The site on YabP, a sporulation protein from a Bacillota bacterium, poses a mixed chemical problem. Its strands present acidic side chains and backbone hydrogen-bonding groups beside hydrophobic residues, a histidine and a lysine, and an antibody Fv must accommodate them together. All structures and binding effects here are computed, not measured.

Target: MKGVLLLDDKKVAGNKHEVVLLNRERLTVDGIINVESFDEHEAILETEAGVLEIRGRQLHVKELNVDVGSLIIEGFIQSLEYTAEPGSKRKGLFGRLLK

Starting Fv: VH: EVKLEESGGGLVQPGGSMKLSCAASGFTVKNNATDWVRQSPEKGLEWVAEIQKESKGSAIHYAESVKGRFTVSRDDSKSSVYLQMNSLRAEDTGIYYCSGLQRTYWGQGTLVTVSA VL: QVVLTQSPGIMSASPGEKVTITCSASSSLDSVYWFQQKPGTSPKLWIYSTSKLASGVPARFRGSGSGTSYSLTISRMEAEDAATYYCQQHDEYPSTFGGGTKLEIK

Predicted complex (target, then binder):
């Protein structure tokens, strides 16, 4: 079984992504690459771990620091969902056919 | 960091035209609302216009004082929002700001002076 | 359109004093924004959703109110709090600002 553990597709260092949800009223996210979409009902975030979709009510940005890739959202949080894979490349047959 | 930068201001005669630009980074302008706000000593802060995100139909709203004279547009490939100002009047003089992410971030402003 | 009336228009406060600035709306609102502006700078979002402090805003600031009556309170005035404060409503189009309150340090 030695040598079976070959990990040559690891992500590069510095791709940390954490999500901390406090009382469903404050959400802290790091590993932010871009704020794709934001309004009072939804946030769509491009992150090091994929595309994160947040839904809620009265959502507002408290802090966005793009240099460190961190975001704090306040409001009422209803759901969090990853809707696309990180580094998925979108390669292969399906990616080509869907274009 | 999130950055918004206005440009295109300057001196213009009454009745003239001018186009302001708002260059944004740190978020996607197509899917985030952008507001134009102006400031003068006489009126303080005055909301001018908003362009909504695409999922809200890119709806555009104007202050009554500028409706019919000002037009907002967006170019997603340049990460920019524009304010076309026509039929300018002395009372349009002021510092013009753009703001984004629900009024959280503001640019430095660009001065528009309408004077004979 | 919704008219926001700020009071007072200008005031002075000594260090350590409690400061209250009001914003009265001509019709009922769900929430207001507050902005701080110092000479030669852009407005800064200070309070959103009536009572939520923007990032970096000192805990001595408080926003409150409902309906047609809103306020910004500083529990203990500091010299750095000298600025002009604006309220804004964005519940209805056109969005509107109050006339501003210039707060000076004694």
């Amino acid at each position: 079984m030695k040598g079976v553990l070959l990990l040559d597709d690891k992500k590069v260092a510095g791709n940390k992504h954490e999500v901390v949800l406090l009382n469903r009223e404050r959400l802290t996210v790091d590993g932010i690459i871009n704020v794709e979409s934001f309004d009072e009902h939804e946030a769509i975030l491009e992150t090091e771990a994929g595309v994160l979709e947040i839904r809620g009510r009265q959502l507002h940005v408290k802090e966005l620091n793009v240099d460190v890739g961190s975001l704090i959202i306040e409001g009422f949080i209803q759901s969090l969902e990853y809707t696309a894979e990180p580094g998925s490349k979108r390669k292969g047959l399906f990616g080509r056919l869907l274009k | 960091e999130v950055k918004l930068e206005e440009s295109g201001g300057g001196l213009v005669q009454p009745g003239g035209s001018m186009k302001l630009s708002c260059a944004a980074s740190g978020f996607t302008v197509k899917n985030n609302a952008t507001d134009w706000v102006r400031q003068s000593p006489e009126k303080g802060l005055e909301w001018v216009a908003e362009i909504q995100k695409e999922s809200k139909g890119s709806a555009i709203h104007y202050a009554e004082s500028v409706k019919g004279r000002f037009t907002v547009s967006r170019d997603d490939s340049k990460s920019s929002v524009y304010l076309q100002m026509n039929s300018l009047r002395a009372e349009d003089t002021g510092i013009y700001y753009c703001s984004g992410l629900q009024r959280t971030y503001w640019g430095q402003g660009t001065l528009v002076t309408v004077s004979a | 359109q919704v008219v926001l009336t700020q009071s007072p228009g200008i005031m002075s406060a000594s260090p350590g004093e409690k400061v209250t600035i009001t914003c009265s709306a001509s019709s009922s609102l769900d929430s207001v924004y507050w902005f701080q502006q110092k000479p030669g700078t852009s407005p800064k979002l200070w309070i959103y959703s009536t009572s939520k402090l923007a990032s970096g805003v000192p805990a001595r600031f408080r926003g409150s109110g409902s309906g047609t009556s809103y306020s910004l309170t500083i529990s203990r005035m500091e010299a750095e709090d000298a600025a002009t404060y604006y309220c804004q409503q964005h519940d209805e189009y056109p969005s509107t600002f109050g006339g501003g309150t210039k707060l000076e340090i004694k």

Numbering is sequential along each chain. Binder residues are labelled heavy or light, and unlabelled residues are the target's.

Initially, heavy T28, N31 and N32 hydrogen-bond along the target's N34 to F38, while heavy K53 and K56 pair with nearby carboxylates. Heavy Q102 and light Y48 both lie against the target's H60. Each mutant is compared with the baseline, the best design so far.

## Mutant 1

Heavy Y105D with light Y33R/L53S gives a large predicted loss. The two tyrosines rest on L64 and H60 respectively, the first also bonding to the L64 backbone, and their charged replacements hardly reach either. Light 53 keeps its backbone bond to K62, so the missing rings are the likelier cause.

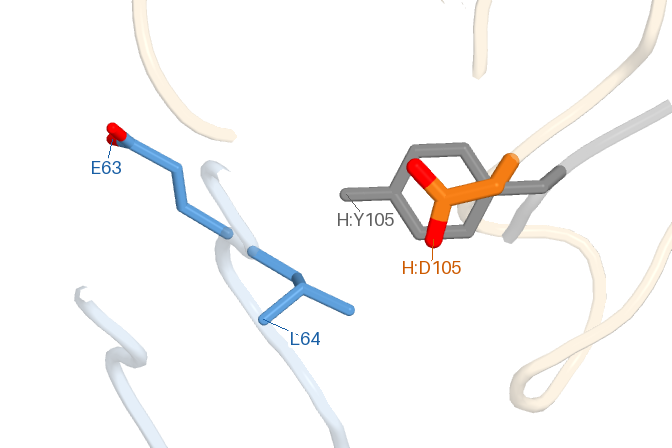
Heavy Y105D beside target E63 and L64, with the old side chain gray, the new one orange and target residues blue. Only one of the repeated predictions is pictured each time, with dashes for its possible hydrogen bonds; the description keeps to bonds found in a majority of the models.

## Mutant 2

Heavy G26I with light Y48S/K52Y/A54D is a far poorer predicted binder. No reliable complex emerges, leaving the cause uncertain. Serine probably cannot replace the ring of light Y48 against H60 and E74, and isoleucine may crowd the glycine's position.

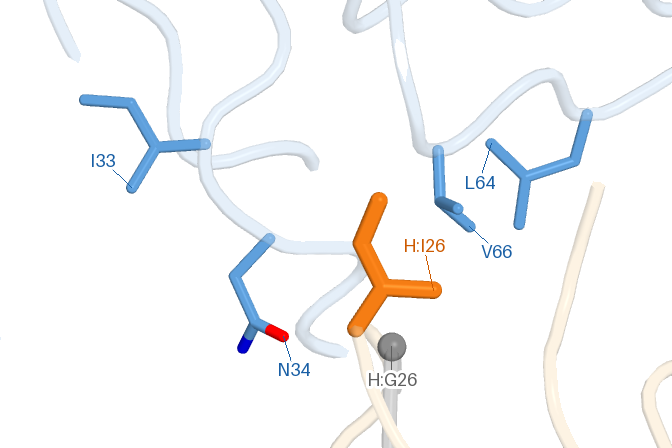
Heavy G26I near target I33, N34, L64 and V66.

## Mutant 3

Heavy N31L/Y105E with light Y33W brings a steep predicted loss and cannot be placed with confidence. Leucine lacks the amide through which heavy N31 bonds to E36, a plausible cost, though the tyrosines contacting L64 and H60 change too.

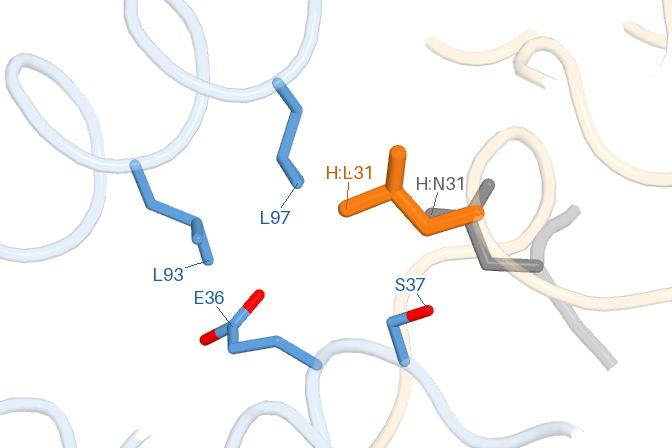
Heavy N31L with target E36 and S37.

## Mutant 4

Heavy F27L with light S31Y yields a predicted gain and becomes the baseline. The tyrosine reaches Q58, where serine has no lasting contact, while the leucine gives up only glancing contacts. Elsewhere, heavy L101 settles against F38. The added packing may explain the gain, but neither mutation is tested alone.

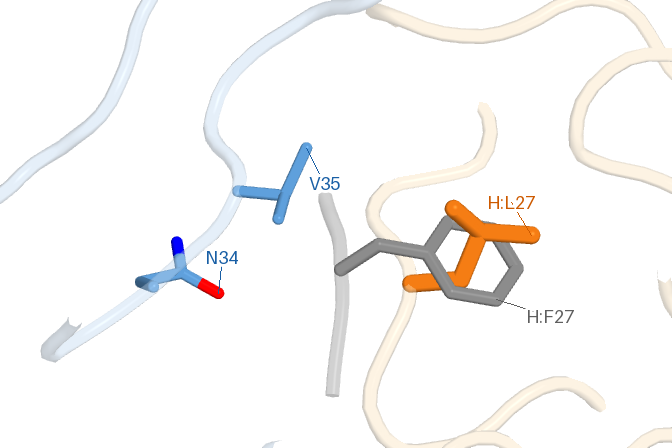
Heavy F27L beside target N34 and V35.

## Mutant 5

Heavy K53P/Q102T is a much poorer predicted binder, with no dependable pose. Proline cannot keep the lysine's salt bridge to D39 or its hydrogen bond to S37. Threonine is probably too short to span F38, H60 and the L59 backbone as glutamine does.

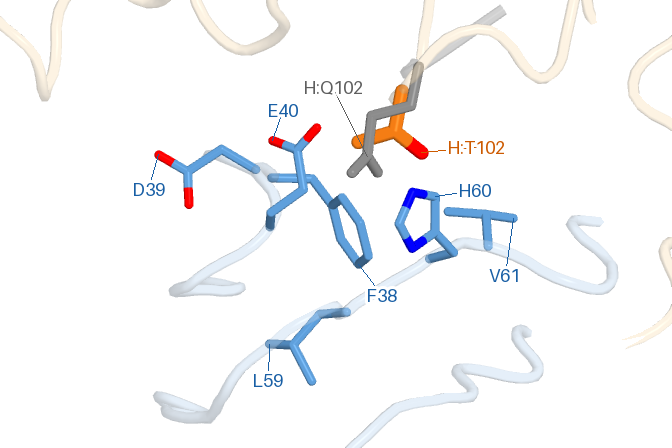
Heavy Q102T among target F38, D39, L59 and H60.

## Mutant 6

Heavy L101M/Y105E with light A54I/S55I leaves predicted binding about level, so the baseline stays. Methionine reaches V35 and L64, and both isoleucines meet K62. However, the hydrogen bonds from heavy Y105 to L64 and light S55 to E63 disappear, perhaps offsetting the new packing.

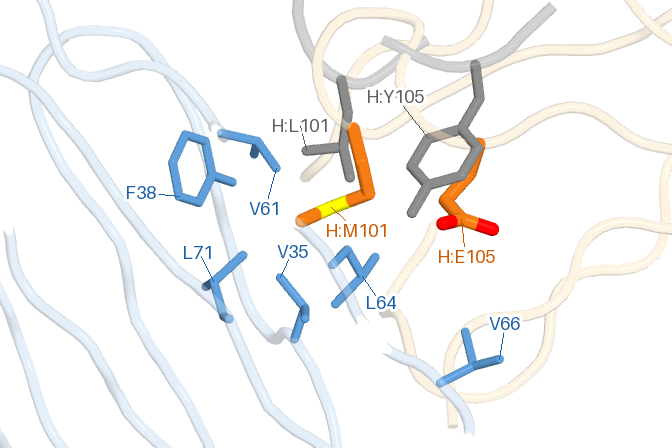
Heavy L101M/Y105E near target V35, F38, V61 and L64.

## Mutant 7

A large predicted loss follows heavy L101R/Q102M with light Y31H. The bound arrangement is unresolved, but the old contacts suggest reasons. Arginine brings charge to the hydrophobic F38 and V61, and methionine cannot donate glutamine's hydrogen bond to the L59 backbone.

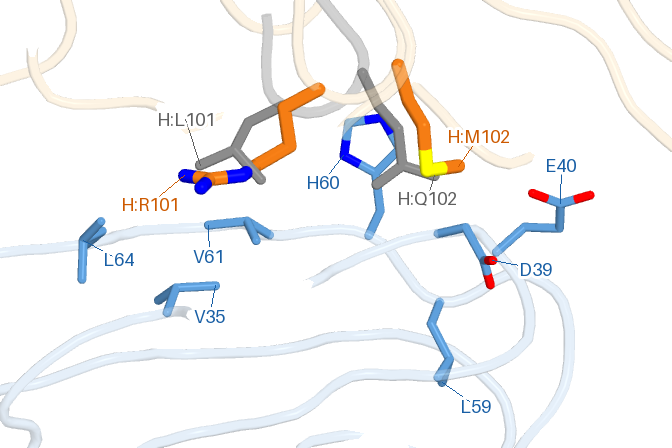
Heavy L101R/Q102M among target V35, L59, H60 and V61.

## Mutant 8

Heavy N31H/Y105R with light Y33R/A54N is a far poorer predicted binder. Histidine still engages E36 and S37, but light R33 leaves H60, and heavy R105 trades a hydrogen bond to L64 for packing. Heavy K56 also loses its salt bridge to D39. Any of these could contribute.

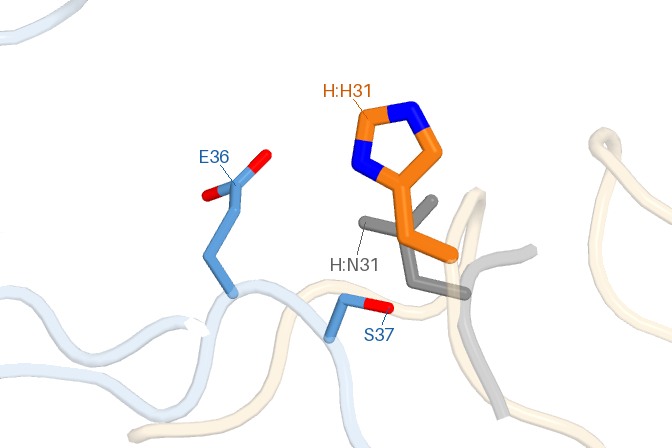
Heavy N31H beside target E36 and S37.

## Mutant 9

Heavy L101F with light Y48F/A54K produces a predicted loss. Heavy F101 adds contact with L64 and light K54 bonds to the V61 backbone, yet the pose shifts. Hydrogen bonds from heavy N32 to F38 and light 48 to E74 vanish. The new contacts may come at the expense of overall fit.

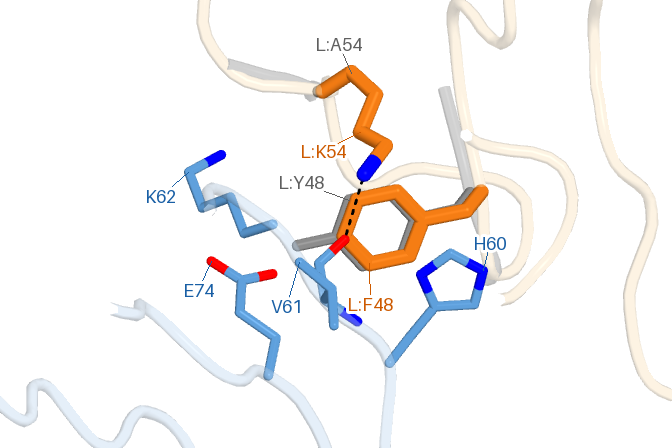
Light Y48F/A54K with target H60, V61, K62 and E74.

## Mutant 10

For heavy T104A/Y105F with light Y48K/S55G, the predicted loss is large. Light Y48 covers H60, K62 and E74, whereas lysine retains only H60, forming no salt bridge with E74 despite its charge. Side-chain hydrogen bonds to E63 and the L64 backbone also go, so the cost may be shared.

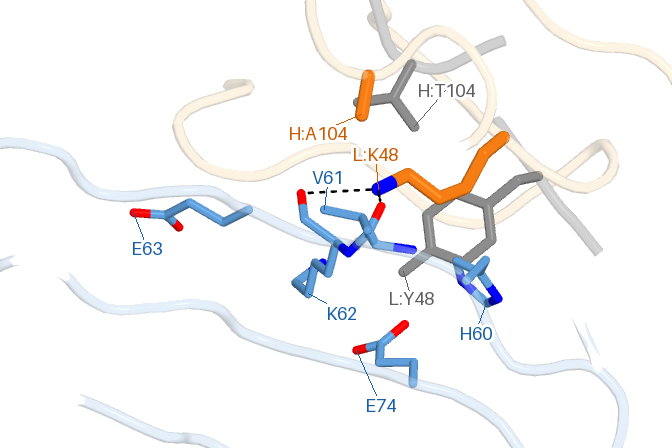
Light Y48K and heavy T104A near target H60, V61, K62 and E74.

## Mutant 11

Heavy T34I/T104S with light L53Y/E92N is a better predicted binder, and all four mutations carry forward. The contacts do not explain why. Light 53 keeps the same backbone bond to K62, and the other three positions have little or no contact with the target.

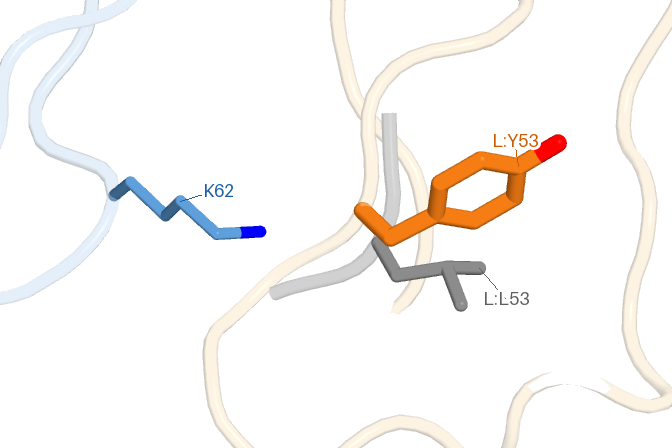
Light L53Y beside target K62.

## Mutant 12

Light Y31I/Y48F/Y53N makes little predicted difference and is not kept. Isoleucine still meets Q58, and phenylalanine still covers H60, K62 and E74. Both tyrosine hydrogen bonds are gone, suggesting that packing matters more than the hydroxyls here. Asparagine preserves the backbone bond to K62.

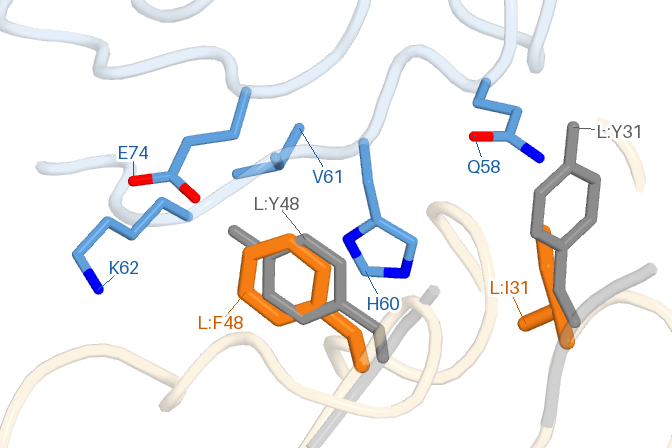
Light Y31I/Y48F with target Q58, H60, K62 and E74.

## Mutant 13

Heavy Y105V with light Y48W/A54W delivers a predicted gain and is the new baseline. Where alanine only grazes K62, light W54 lies across the target's V61 to L64. Light W48 keeps the tyrosine's packing without its hydrogen bond, and heavy 105 remains marginal. Heavy G26 and L27 add backbone bonds to the target's V35 and N34. The broad indole at light 54 is a plausible contributor, though its effect is not isolated.

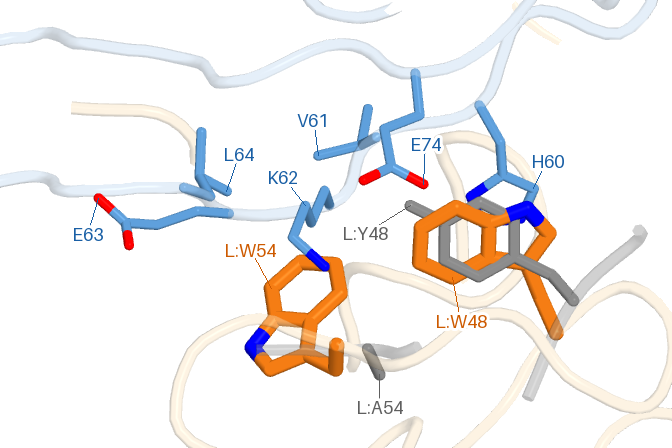
Light Y48W/A54W against target H60 to L64 and E74.

## Mutant 14

Heavy E54P with light L29V/W48Y is a poorer predicted binder. Tyrosine regains the hydrogen bond to E74 but covers that residue less, and heavy K56 loses its salt bridge to D39. The other two mutations make no stable target contact and could act through loop shape.

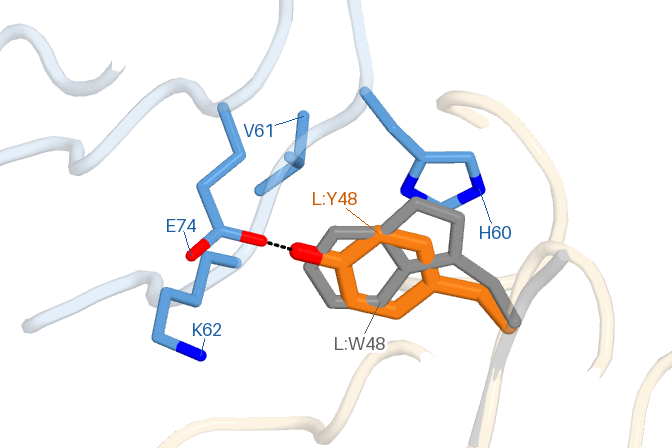
Light W48Y near target H60, K62 and E74.

## Mutant 15

Heavy L27M/S104G causes a large predicted loss, with no trustworthy pose to inspect. In the baseline, the leucine rests on V35 and the serine on V61. Glycine removes the latter side chain and may loosen its loop, while methionine may fit less well.

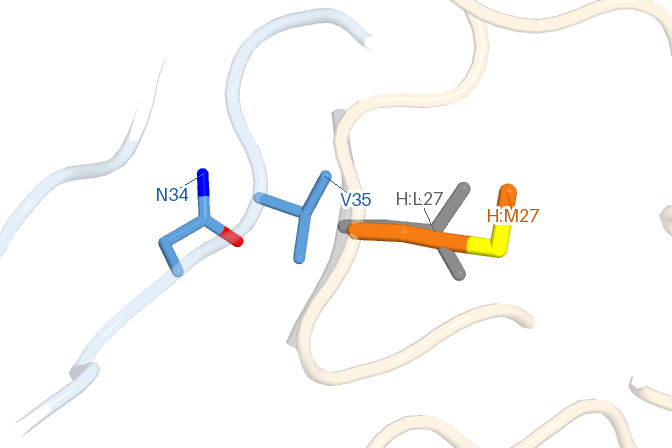
Heavy L27M, laid onto the baseline's pose, beside target N34 and V35.

## Mutant 16

Heavy T28S with light Y33R results in a predicted loss. Serine keeps the backbone pairing with V35 but drops the hydrogen bonds to N34 and E36, perhaps because threonine's methyl helps orient the hydroxyl. Light 33 only brushes H60 either way, although the arginine could share the blame.

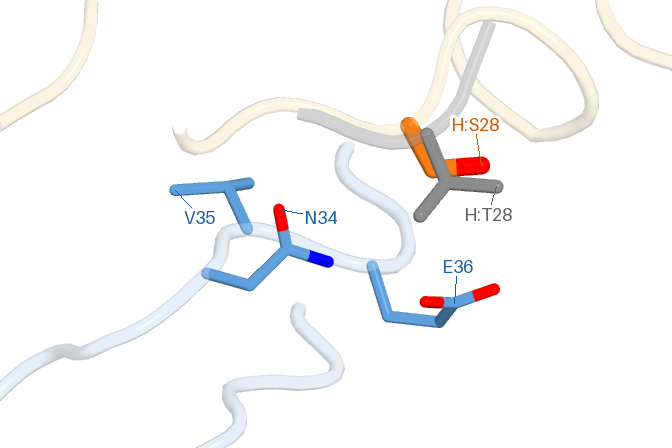
Heavy T28S with target N34, V35 and E36.

## What the predictions favor

Mutant 13 is the best design overall and a far better predicted binder than the start. It carries heavy F27L/T34I/T104S/Y105V and light S31Y/Y48W/L53Y/A54W/E92N.

Final Fv: VH: EVKLEESGGGLVQPGGSMKLSCAASGLTVKNNAIDWVRQSPEKGLEWVAEIQKESKGSAIHYAESVKGRFTVSRDDSKSSVYLQMNSLRAEDTGIYYCSGLQRSVWGQGTLVTVSA VL: QVVLTQSPGIMSASPGEKVTITCSASSSLDYVYWFQQKPGTSPKLWIWSTSKYWSGVPARFRGSGSGTSYSLTISRMEAEDAATYYCQQHDNYPSTFGGGTKLEIK

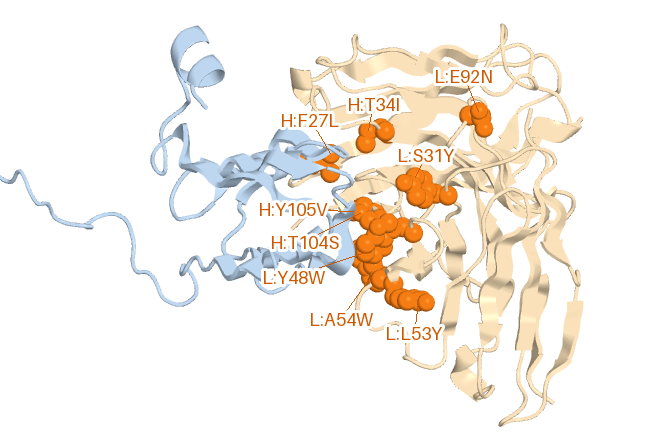
The final complex, with the target pale blue, the binder pale orange and side chains that differ from the start as orange spheres.

Along the target's N34 to F38, the predictions favor backbone pairing supported by compact polar side chains: heavy T28, N31 and N32. Lysines at heavy 53 and 56 complement the acidic D39, E40 and E42. Around F38 and H60, they favor a moderately sized hydrophobic residue at heavy 101 and glutamine at heavy 102.

Across the target's H60 to L64, broad packing is preferred, with an aromatic ring at light 48 and tryptophan at light 54. Light 31 suits a side chain large enough to reach Q58, while light 53 bonds through its backbone and tolerates variety.

The predictions discourage small or charged residues at light 48, arginine at heavy 101, and replacing heavy Q102 or light Y33. Each of these appears only alongside other mutations, so the warnings are provisional. Added contact seems most useful when it leaves the pose and the heavy chain's polar network intact.